Scientist: The target is a YfbM family protein from Paenibacillus: MGMIGQYVAMPNEFIVKLAEGSLLLNDVDLQKYEELDIDKSWEGIHFWLTEELNDGEPPQGYVVPLRDEQYLDFGSFGAFYLFVEQVKEAAVYLEGVTEDELKERYDFQTMVEEQIYPLVEGDEQQEFYDYLKVNLDEIGRFYAKSVAEGKGIVFYIF

The starting minibinder is: NLAPDPDDPFYQIYQLVKKFKKNPRSKEIEKQVREALPKVEDEDQRGFTQRLFNLIVRKLAAQ

Co-folded model of the target and the binder:
Amino acid sequence: MGMIGQYVAMPNEFIVKLAEGSLLLNDVDLQKYEELDIDKSWEGIHFWLTEELNDGEPPQGYVVPLRDEQYLDFGSFGAFYLFVEQVKEAAVYLEGVTEDELKERYDFQTMVEEQIYPLVEGDEQQEFYDYLKVNLDEIGRFYAKSVAEGKGIVFYIF
Amino acid sequence: NLAPDPDDPFYQIYQLVKKFKKNPRSKEIEKQVREALPKVEDEDQRGFTQRLFNLIVRKLAAQ
């Protein structure tokens, strides 16, 4: 079993309540909301865009939300929330970034040295790029839709 | 219910690593992380916290 990253989009007013503690994520019926599963790609994407394993400089650090100050008590690992305005900042970034810029910042050698999850011995540089890129494109579409619908994000690993 | 178990080794190590990130020159916290990491039985959970810890140490050394 691996560590799978999942996004859930919900009305921003619910994100505000989660942040305030007046709504507990454990009490939310997550099946009611649109979701995106990015498989094991979350650490690779985050490192690719921020060179960090948590936090990271916005807006890149909003693409895979792992921000210590936006943490929710949920499961054994927790969950992380973003307000719709933060989702919008990341969506704008993803719309504007070119594939040439993404290829230029992609550093497979460093990812191997840092043992970025889920790399294993023998993984090929272009195949790992394509794996991350397919999921990054899914995040971009999910974020754009969420912003258009006034929704913030909850992200968790399960 | 998915409330954190304060006795769960993964929960404990993740809290320690976050504490270490805020005070990376602390030899006491560093020691606590090194002692707690082997107790995390799940290879993926242990790997994540190990990688985060290692990156903090590496970036500190690069200063």

All structures and binding outcomes here are computational estimates, not measurements.

What does Y14R+Q45K do? Binder Y14, in helix 1, only grazes target D68 and F80, and Q45, in helix 3, grazes target S76.

Colleague: The pair is predicted to be strongly beneficial, and this design becomes the incumbent. R14 forms a salt bridge with target D68 and rests against Y71. K45 lies against target S76 and F77, hydrogen-bonding to the S76 backbone. Both long, positive side chains seem to reach polar partners better, so either could be responsible.

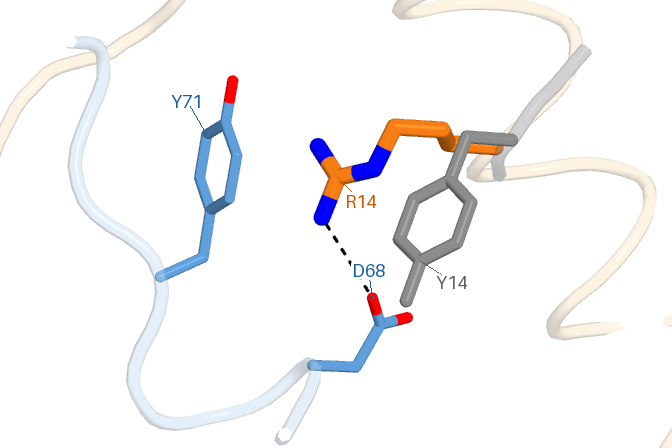
Y14R beside target D68 and Y71, with the old side chain gray, the new one orange and target residues blue. These views use one predicted model apiece and draw its polar contacts as dashes; the discussion ignores those that don't recur across predictions.

Scientist: Building on that, what about F48I+R58Y in helix 3? F48 sits against target W42, L53 and F77, and R58 pairs with target E114.

Colleague: Affinity is expected to fall sharply, and no reliable binding pose emerges. Isoleucine may underfill the hydrophobic patch, while tyrosine gives up a complementary charge.

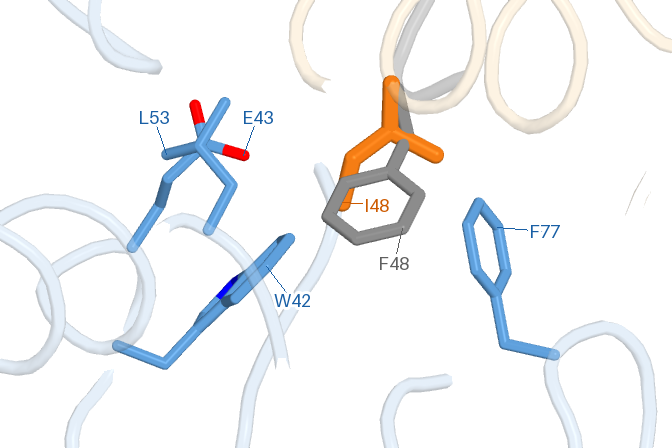
F48I overlaid on the incumbent's pose, near target W42, L53 and F77.

Scientist: And N1Q+T49L? N1, in the opening loop, touches target G21 and hydrogen-bonds to its backbone. T49, in helix 3, has no consistent partner.

Colleague: That is predicted to be deleterious. Q1 merely brushes target N26, and L49 finds no lasting contact. Losing the G21 bond may matter, even though binder R14 gains target F80 and binder K21 pairs with target E52.

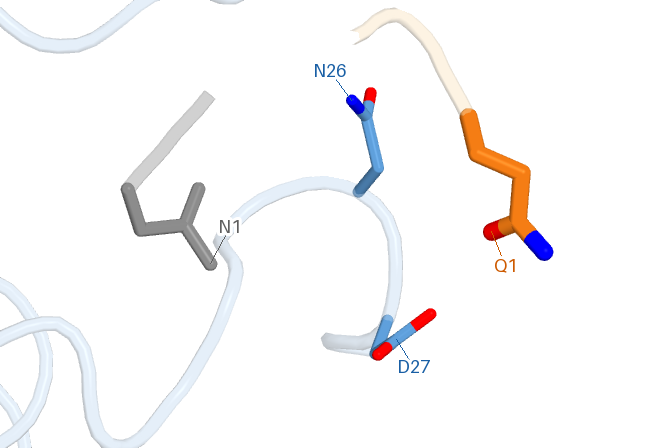
N1Q near target N26 and D27.

Scientist: How does K45W+R51Y fare? K45 holds target S76 and F77, while R51, in helix 3, forms a salt bridge with target E43 and leans on Q115.

Colleague: It is expected to reduce affinity greatly. The binder cannot be placed with confidence, perhaps because bulky rings replace two flexible, charged side chains that had polar partners.

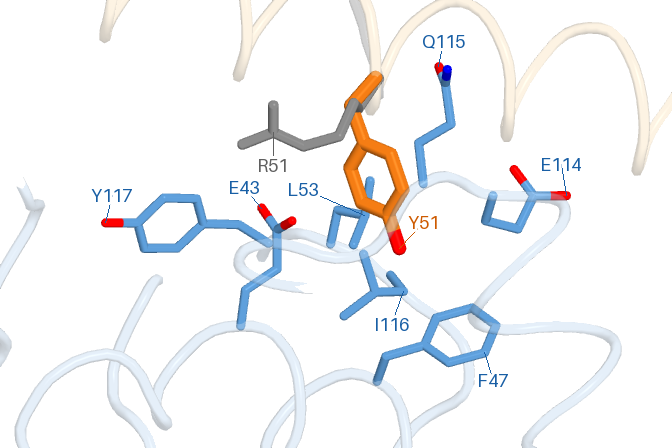
R51Y overlaid on the incumbent's pose, near target E43 and Q115.

Scientist: What about F10N+L55K? F10, in helix 1, skims target F77. L55, in helix 3, nestles among target F47, E52, L53 and E114.

Colleague: The prediction is strongly deleterious, with no dependable pose. Both substitutions remove hydrophobic surface, and burying lysine beside target F47 and L53 could be costly despite the nearby glutamates.

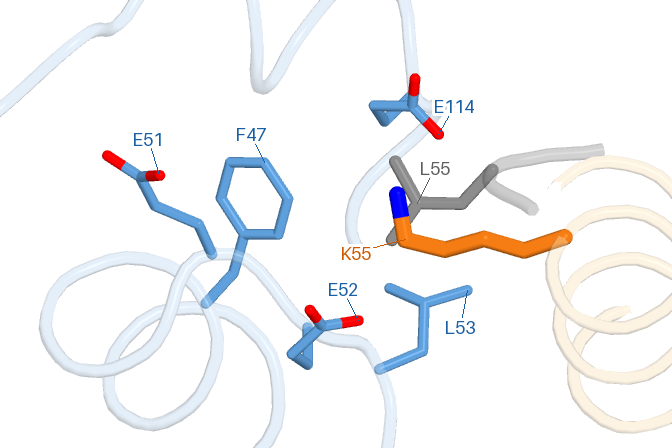
L55K among target F47, E52, L53 and E114.

Scientist: Consider N1F+K59R. N1 bonds to target G21, and K59, in helix 3, bonds to the target's E51 backbone and pairs with E52.

Colleague: A large reduction in affinity is expected. R59 keeps both interactions, but F1 hardly reaches target G21, and binder L55 loses target E52. These modest changes don't explain so large a drop.

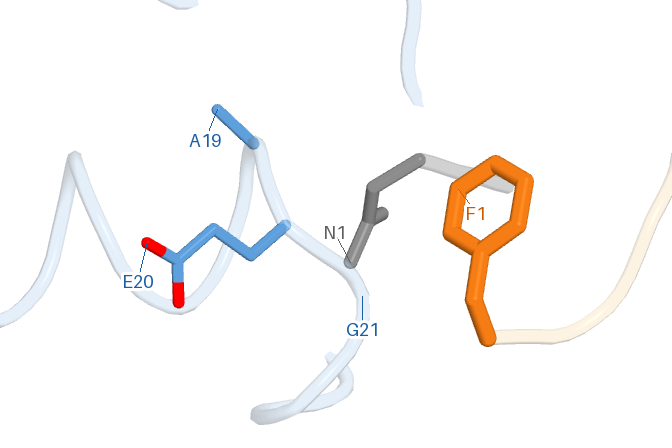
N1F near target A19, E20 and G21.

Scientist: What happens with K21M+D44R? K21, in helix 1, hydrogen-bonds to target N54 and pairs with D55. D44, in helix 3, touches target M3.

Colleague: This design is predicted to be highly deleterious, and its placement is uncertain. Methionine cannot replace lysine's salt bridge, and arginine may crowd target M3, but their effects can't be separated.

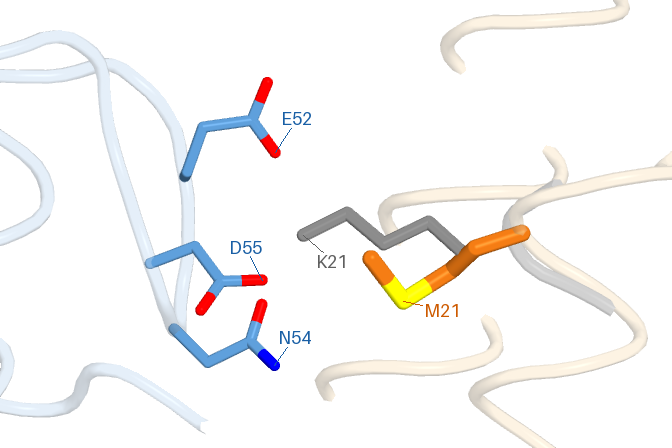
K21M overlaid on the incumbent's pose, near target E52, N54 and D55.

Scientist: And N1Y+L52Y? N1 has its bond to target G21, and L52, in helix 3, rests on target L53 and N54.

Colleague: Predicted affinity drops steeply. Y1 only grazes target N26, while Y52 keeps target N54, leaves L53 and hydrogen-bonds to D68. The binder shifts, bringing its L2 onto target F74, G75 and Y156 but breaking hydrogen bonds from its K21 and K45. The larger ring at 52 may fit poorly in the earlier arrangement.

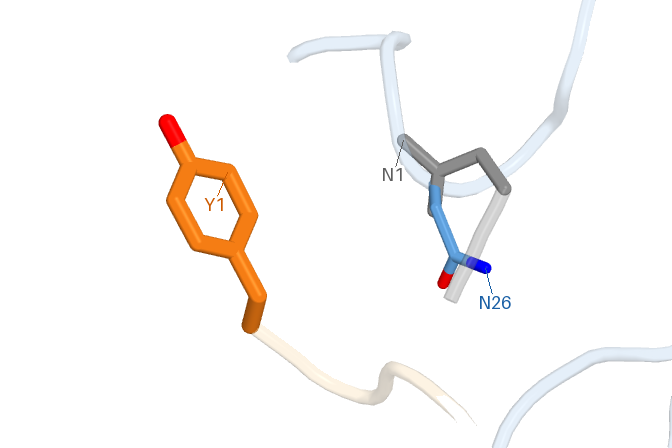
N1Y near target N26.

Scientist: What of L2K+K45R? L2, in the opening loop, lightly touches target L72 and D73, and K45 engages target S76 and F77.

Colleague: It is predicted to be neutral, so the incumbent stays. K2 just brushes target L24 and D73, and R45 reproduces lysine's contacts, which suggests either positive residue serves there. Binder N1 gains contacts without evident benefit.

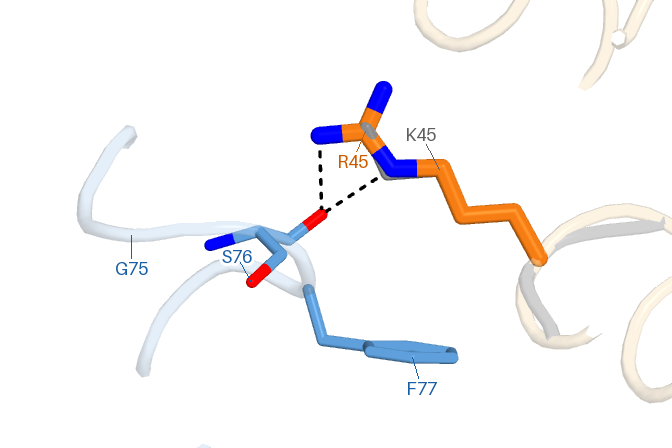
K45R beside target G75, S76 and F77.

Scientist: Then R14E+K45R? R14 pairs with target D68 and lies against Y71, while K45 meets target S76 and F77.

Colleague: That combination is expected to reduce affinity severely, leaving no trustworthy pose. Since K45R is tolerated alongside L2K, suspicion falls on E14, which would probably repel target D68.

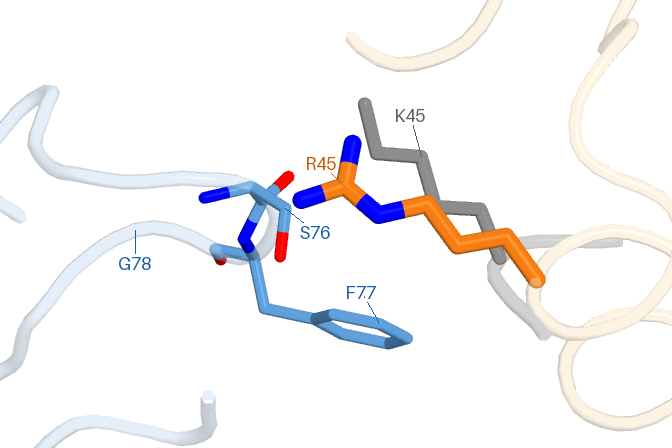
K45R overlaid on the incumbent's pose, near target S76, F77 and G78.

Scientist: How about R14W+K21L? R14 contacts target D68 and Y71, and K21 contacts target N54 and D55.

Colleague: It is predicted to be very deleterious. In a shifted pose, W14 rests on target F77 and bonds to its backbone, L21 scarcely meets target N54 and D68, and binder K45 loses target S76. Removing two positive charges facing an acidic surface is a plausible cause.

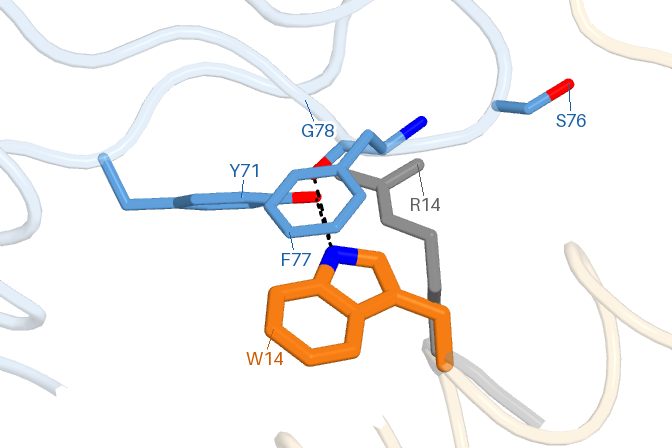
R14W near target Y71, S76 and F77.

Scientist: What does L2F+R51A give? L2 skims target L72 and D73, and R51 engages target E43 and Q115.

Colleague: A large predicted loss of affinity, without a well-defined complex. Alanine cannot bridge to target E43, which may explain it, though F2 could contribute.

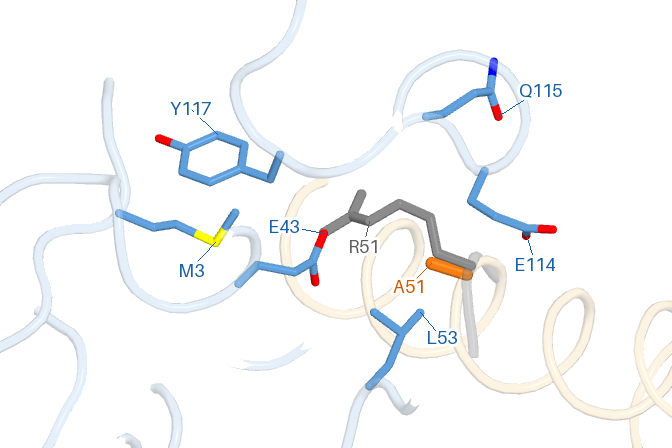
R51A overlaid on the incumbent's pose, near target E43 and Q115.

Scientist: And D44M+R51F? D44 lies against target M3, while R51 has target E43 and Q115.

Colleague: This too is predicted to be strongly deleterious, and the pose is unresolved. Designs with tyrosine, alanine or phenylalanine at 51 all rank far lower, suggesting that the charge matters, although each carries a second substitution.

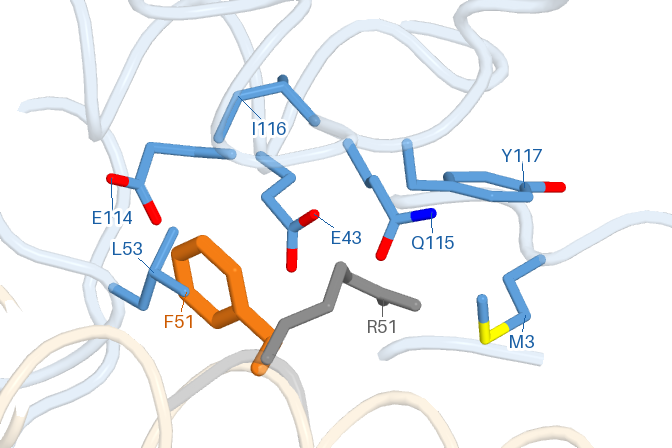
R51F overlaid on the incumbent's pose, near target M3, E43 and Q115.

Scientist: What about L55V+R58Y? L55 contacts target F47, E52, L53 and E114, and R58 pairs with that same E114.

Colleague: It is expected to reduce affinity. V55 retains only target L53, and Y58 has no stable partner. The binder moves, gaining contacts through its L2 and F10 but losing some through D44 and K45. Thinner packing and the missing salt bridge may both contribute.

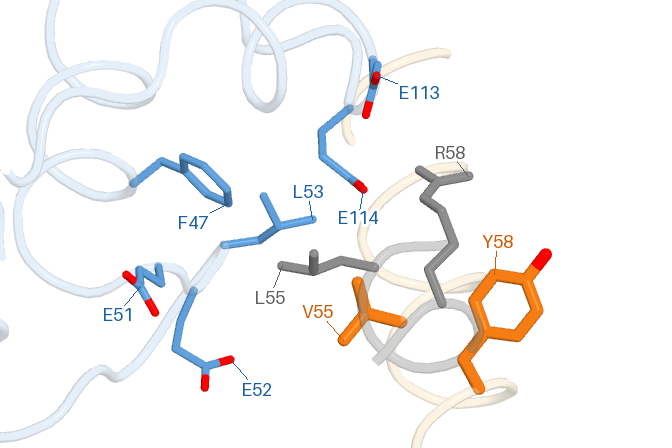
L55V+R58Y near target F47, E52, L53 and E114.

Scientist: What comes of N1V+R14I? N1 hydrogen-bonds to the target's G21 backbone, while R14 pairs with target D68 and leans on Y71.

Colleague: The pair is predicted to be severely deleterious. V1 has no consistent partner, and I14 only skims target S76 and F77. As the binder repositions, its L2 reaches target F74 and G75 and its D8 bonds to target S76, but its K45 lets go of target S76 and F77. Giving up both the G21 bond and the D68 salt bridge may outweigh those gains.

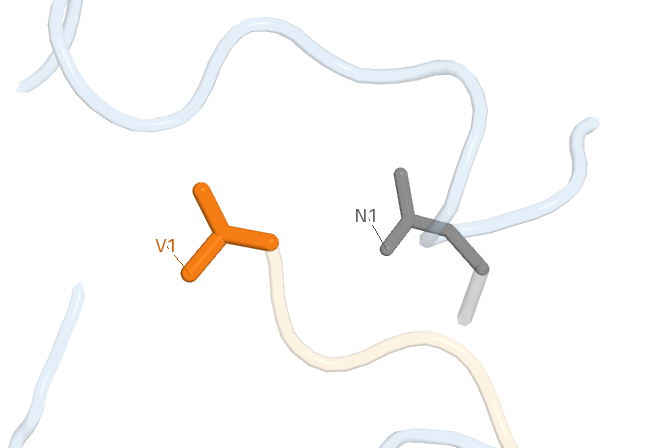
N1V, with no target residue close enough to be drawn.

Scientist: How does K18R+F48Y fare? K18, in helix 1, touches target D68 and pairs with E69. F48 sits against target W42, L53 and F77.

Colleague: It is predicted to be beneficial and becomes the incumbent. R18 pairs with target D68 and rests on Y71. Y48 lies against target W42, E43 and F77 and hydrogen-bonds to the L53 backbone. The pose shifts: binder L2 gains target F74 and G75, binder R14 leaves target Y71, and binder K45 leaves target S76. Arginine's reach or tyrosine's added hydroxyl could account for the gain.

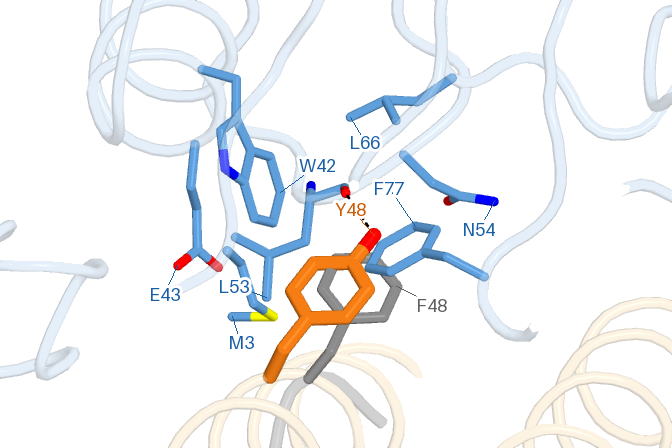
F48Y among target W42, E43, L53 and F77.

Scientist: From that design, what does Y11L+R58H do? Y11, in helix 1, lies against target D73 and S76 and hydrogen-bonds to D73. R58 still pairs with target E114.

Colleague: Affinity is expected to drop a long way. L11 only brushes target Y71 and S76, and H58 offers target E114 a hydrogen bond in place of the salt bridge. Binder Q15 also loses its bond to target Y71, and binder R51 its bond to the target's Q115 backbone. Leucine lacks a hydroxyl, and histidine is shorter than arginine and mostly uncharged, so both probably suit these acidic partners less well.

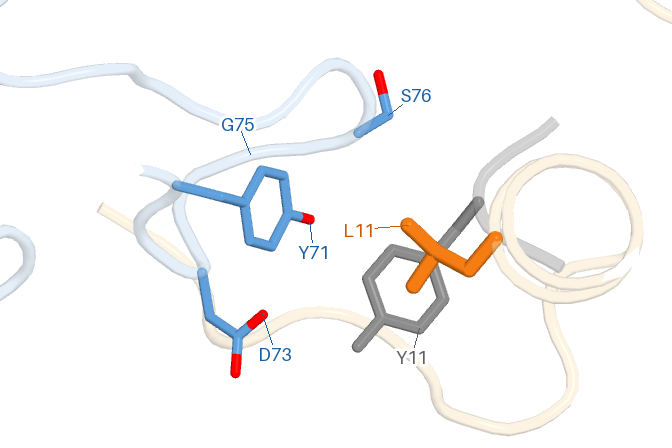
Y11L near target Y71, D73 and S76.

Scientist: And F10V+R14Y? In the incumbent, F10 rests on target S76 and F77, while R14 now lies against target F77 and bonds to its backbone.

Colleague: This is expected to enhance affinity, and the design takes over as the incumbent. V10 and Y14 keep their predecessors' contacts. Elsewhere, binder L2 gains target Y156, binder P4 meets target F74 and binder D8 bonds to target S76, while binder K21 leaves target N54 and binder Y48 loses its bond to target L53. The smaller valine may let the opening loop settle closer. It is also possible that, with other binder residues meeting target D68, position 14 no longer needs a charge and a ring better suits target F77.

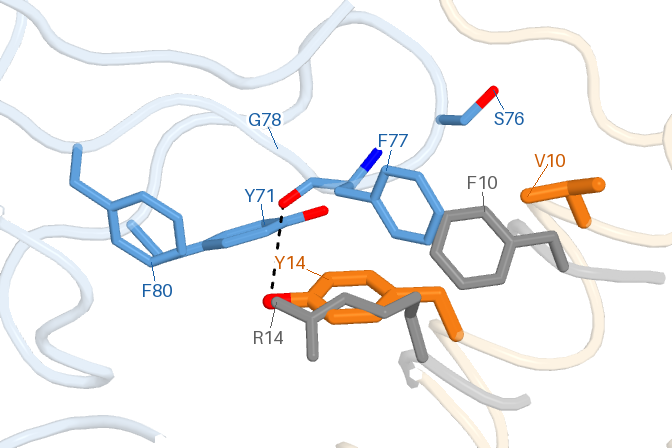
F10V+R14Y near target Y71, S76, F77 and F80.

Scientist: Which design ranks highest overall?

Colleague: That last one, with this sequence: NLAPDPDDPVYQIYQLVRKFKKNPRSKEIEKQVREALPKVEDEDKRGYTQRLFNLIVRKLAAQ

It differs from the start by F10V+K18R+Q45K+F48Y, position 14 having returned to tyrosine. It is predicted to bind far better than the starting design, and its interface is modelled with confidence.

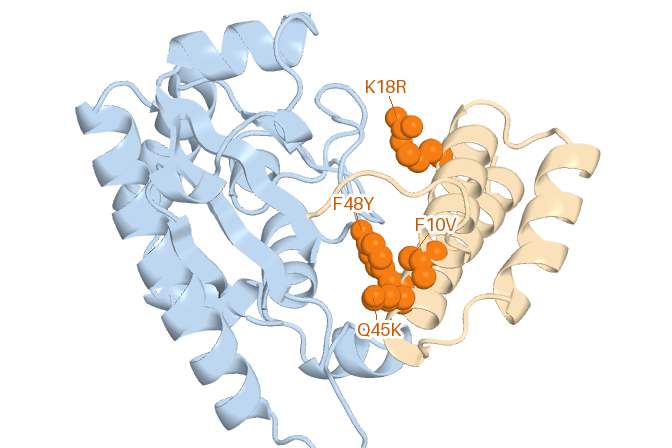
The whole final complex, with the target pale blue, the binder pale orange and the side chains that differ from the start as orange spheres.

Scientist: So what does this target want from a binder?

Colleague: The predictions favor a hydrophobic center bordered by positive charges, though paired substitutions leave each residue's share uncertain. On helix 3, that means an aromatic ring at 48 against target W42 and F77, and leucines at 52 and 55 against target N54 and L53. Around them, binder R51, R58 and K59 pair with target E43, E114 and E52, respectively, and a long positive side chain at 45 lies along target F77.

On helix 1, they favor tyrosine at 11 for target D73, and positive residues at 18 and 21 facing target Y71, D68 and D55. Position 10 seems to suit a hydrophobic side chain, which can be as small as valine. Position 14 appears to depend on the pose, taking arginine when it faces target D68 and tyrosine when it faces target F77. In the top design's opening loop, L2 rests on target F74, Y156 and F158.

The predictions disfavor designs that remove the positive charge at 21, 51 or 58, put an acid at 14, shrink the side chain at 48 or 55, bury a charge at 55, add a bulky ring at 45 or 52, or replace binder N1.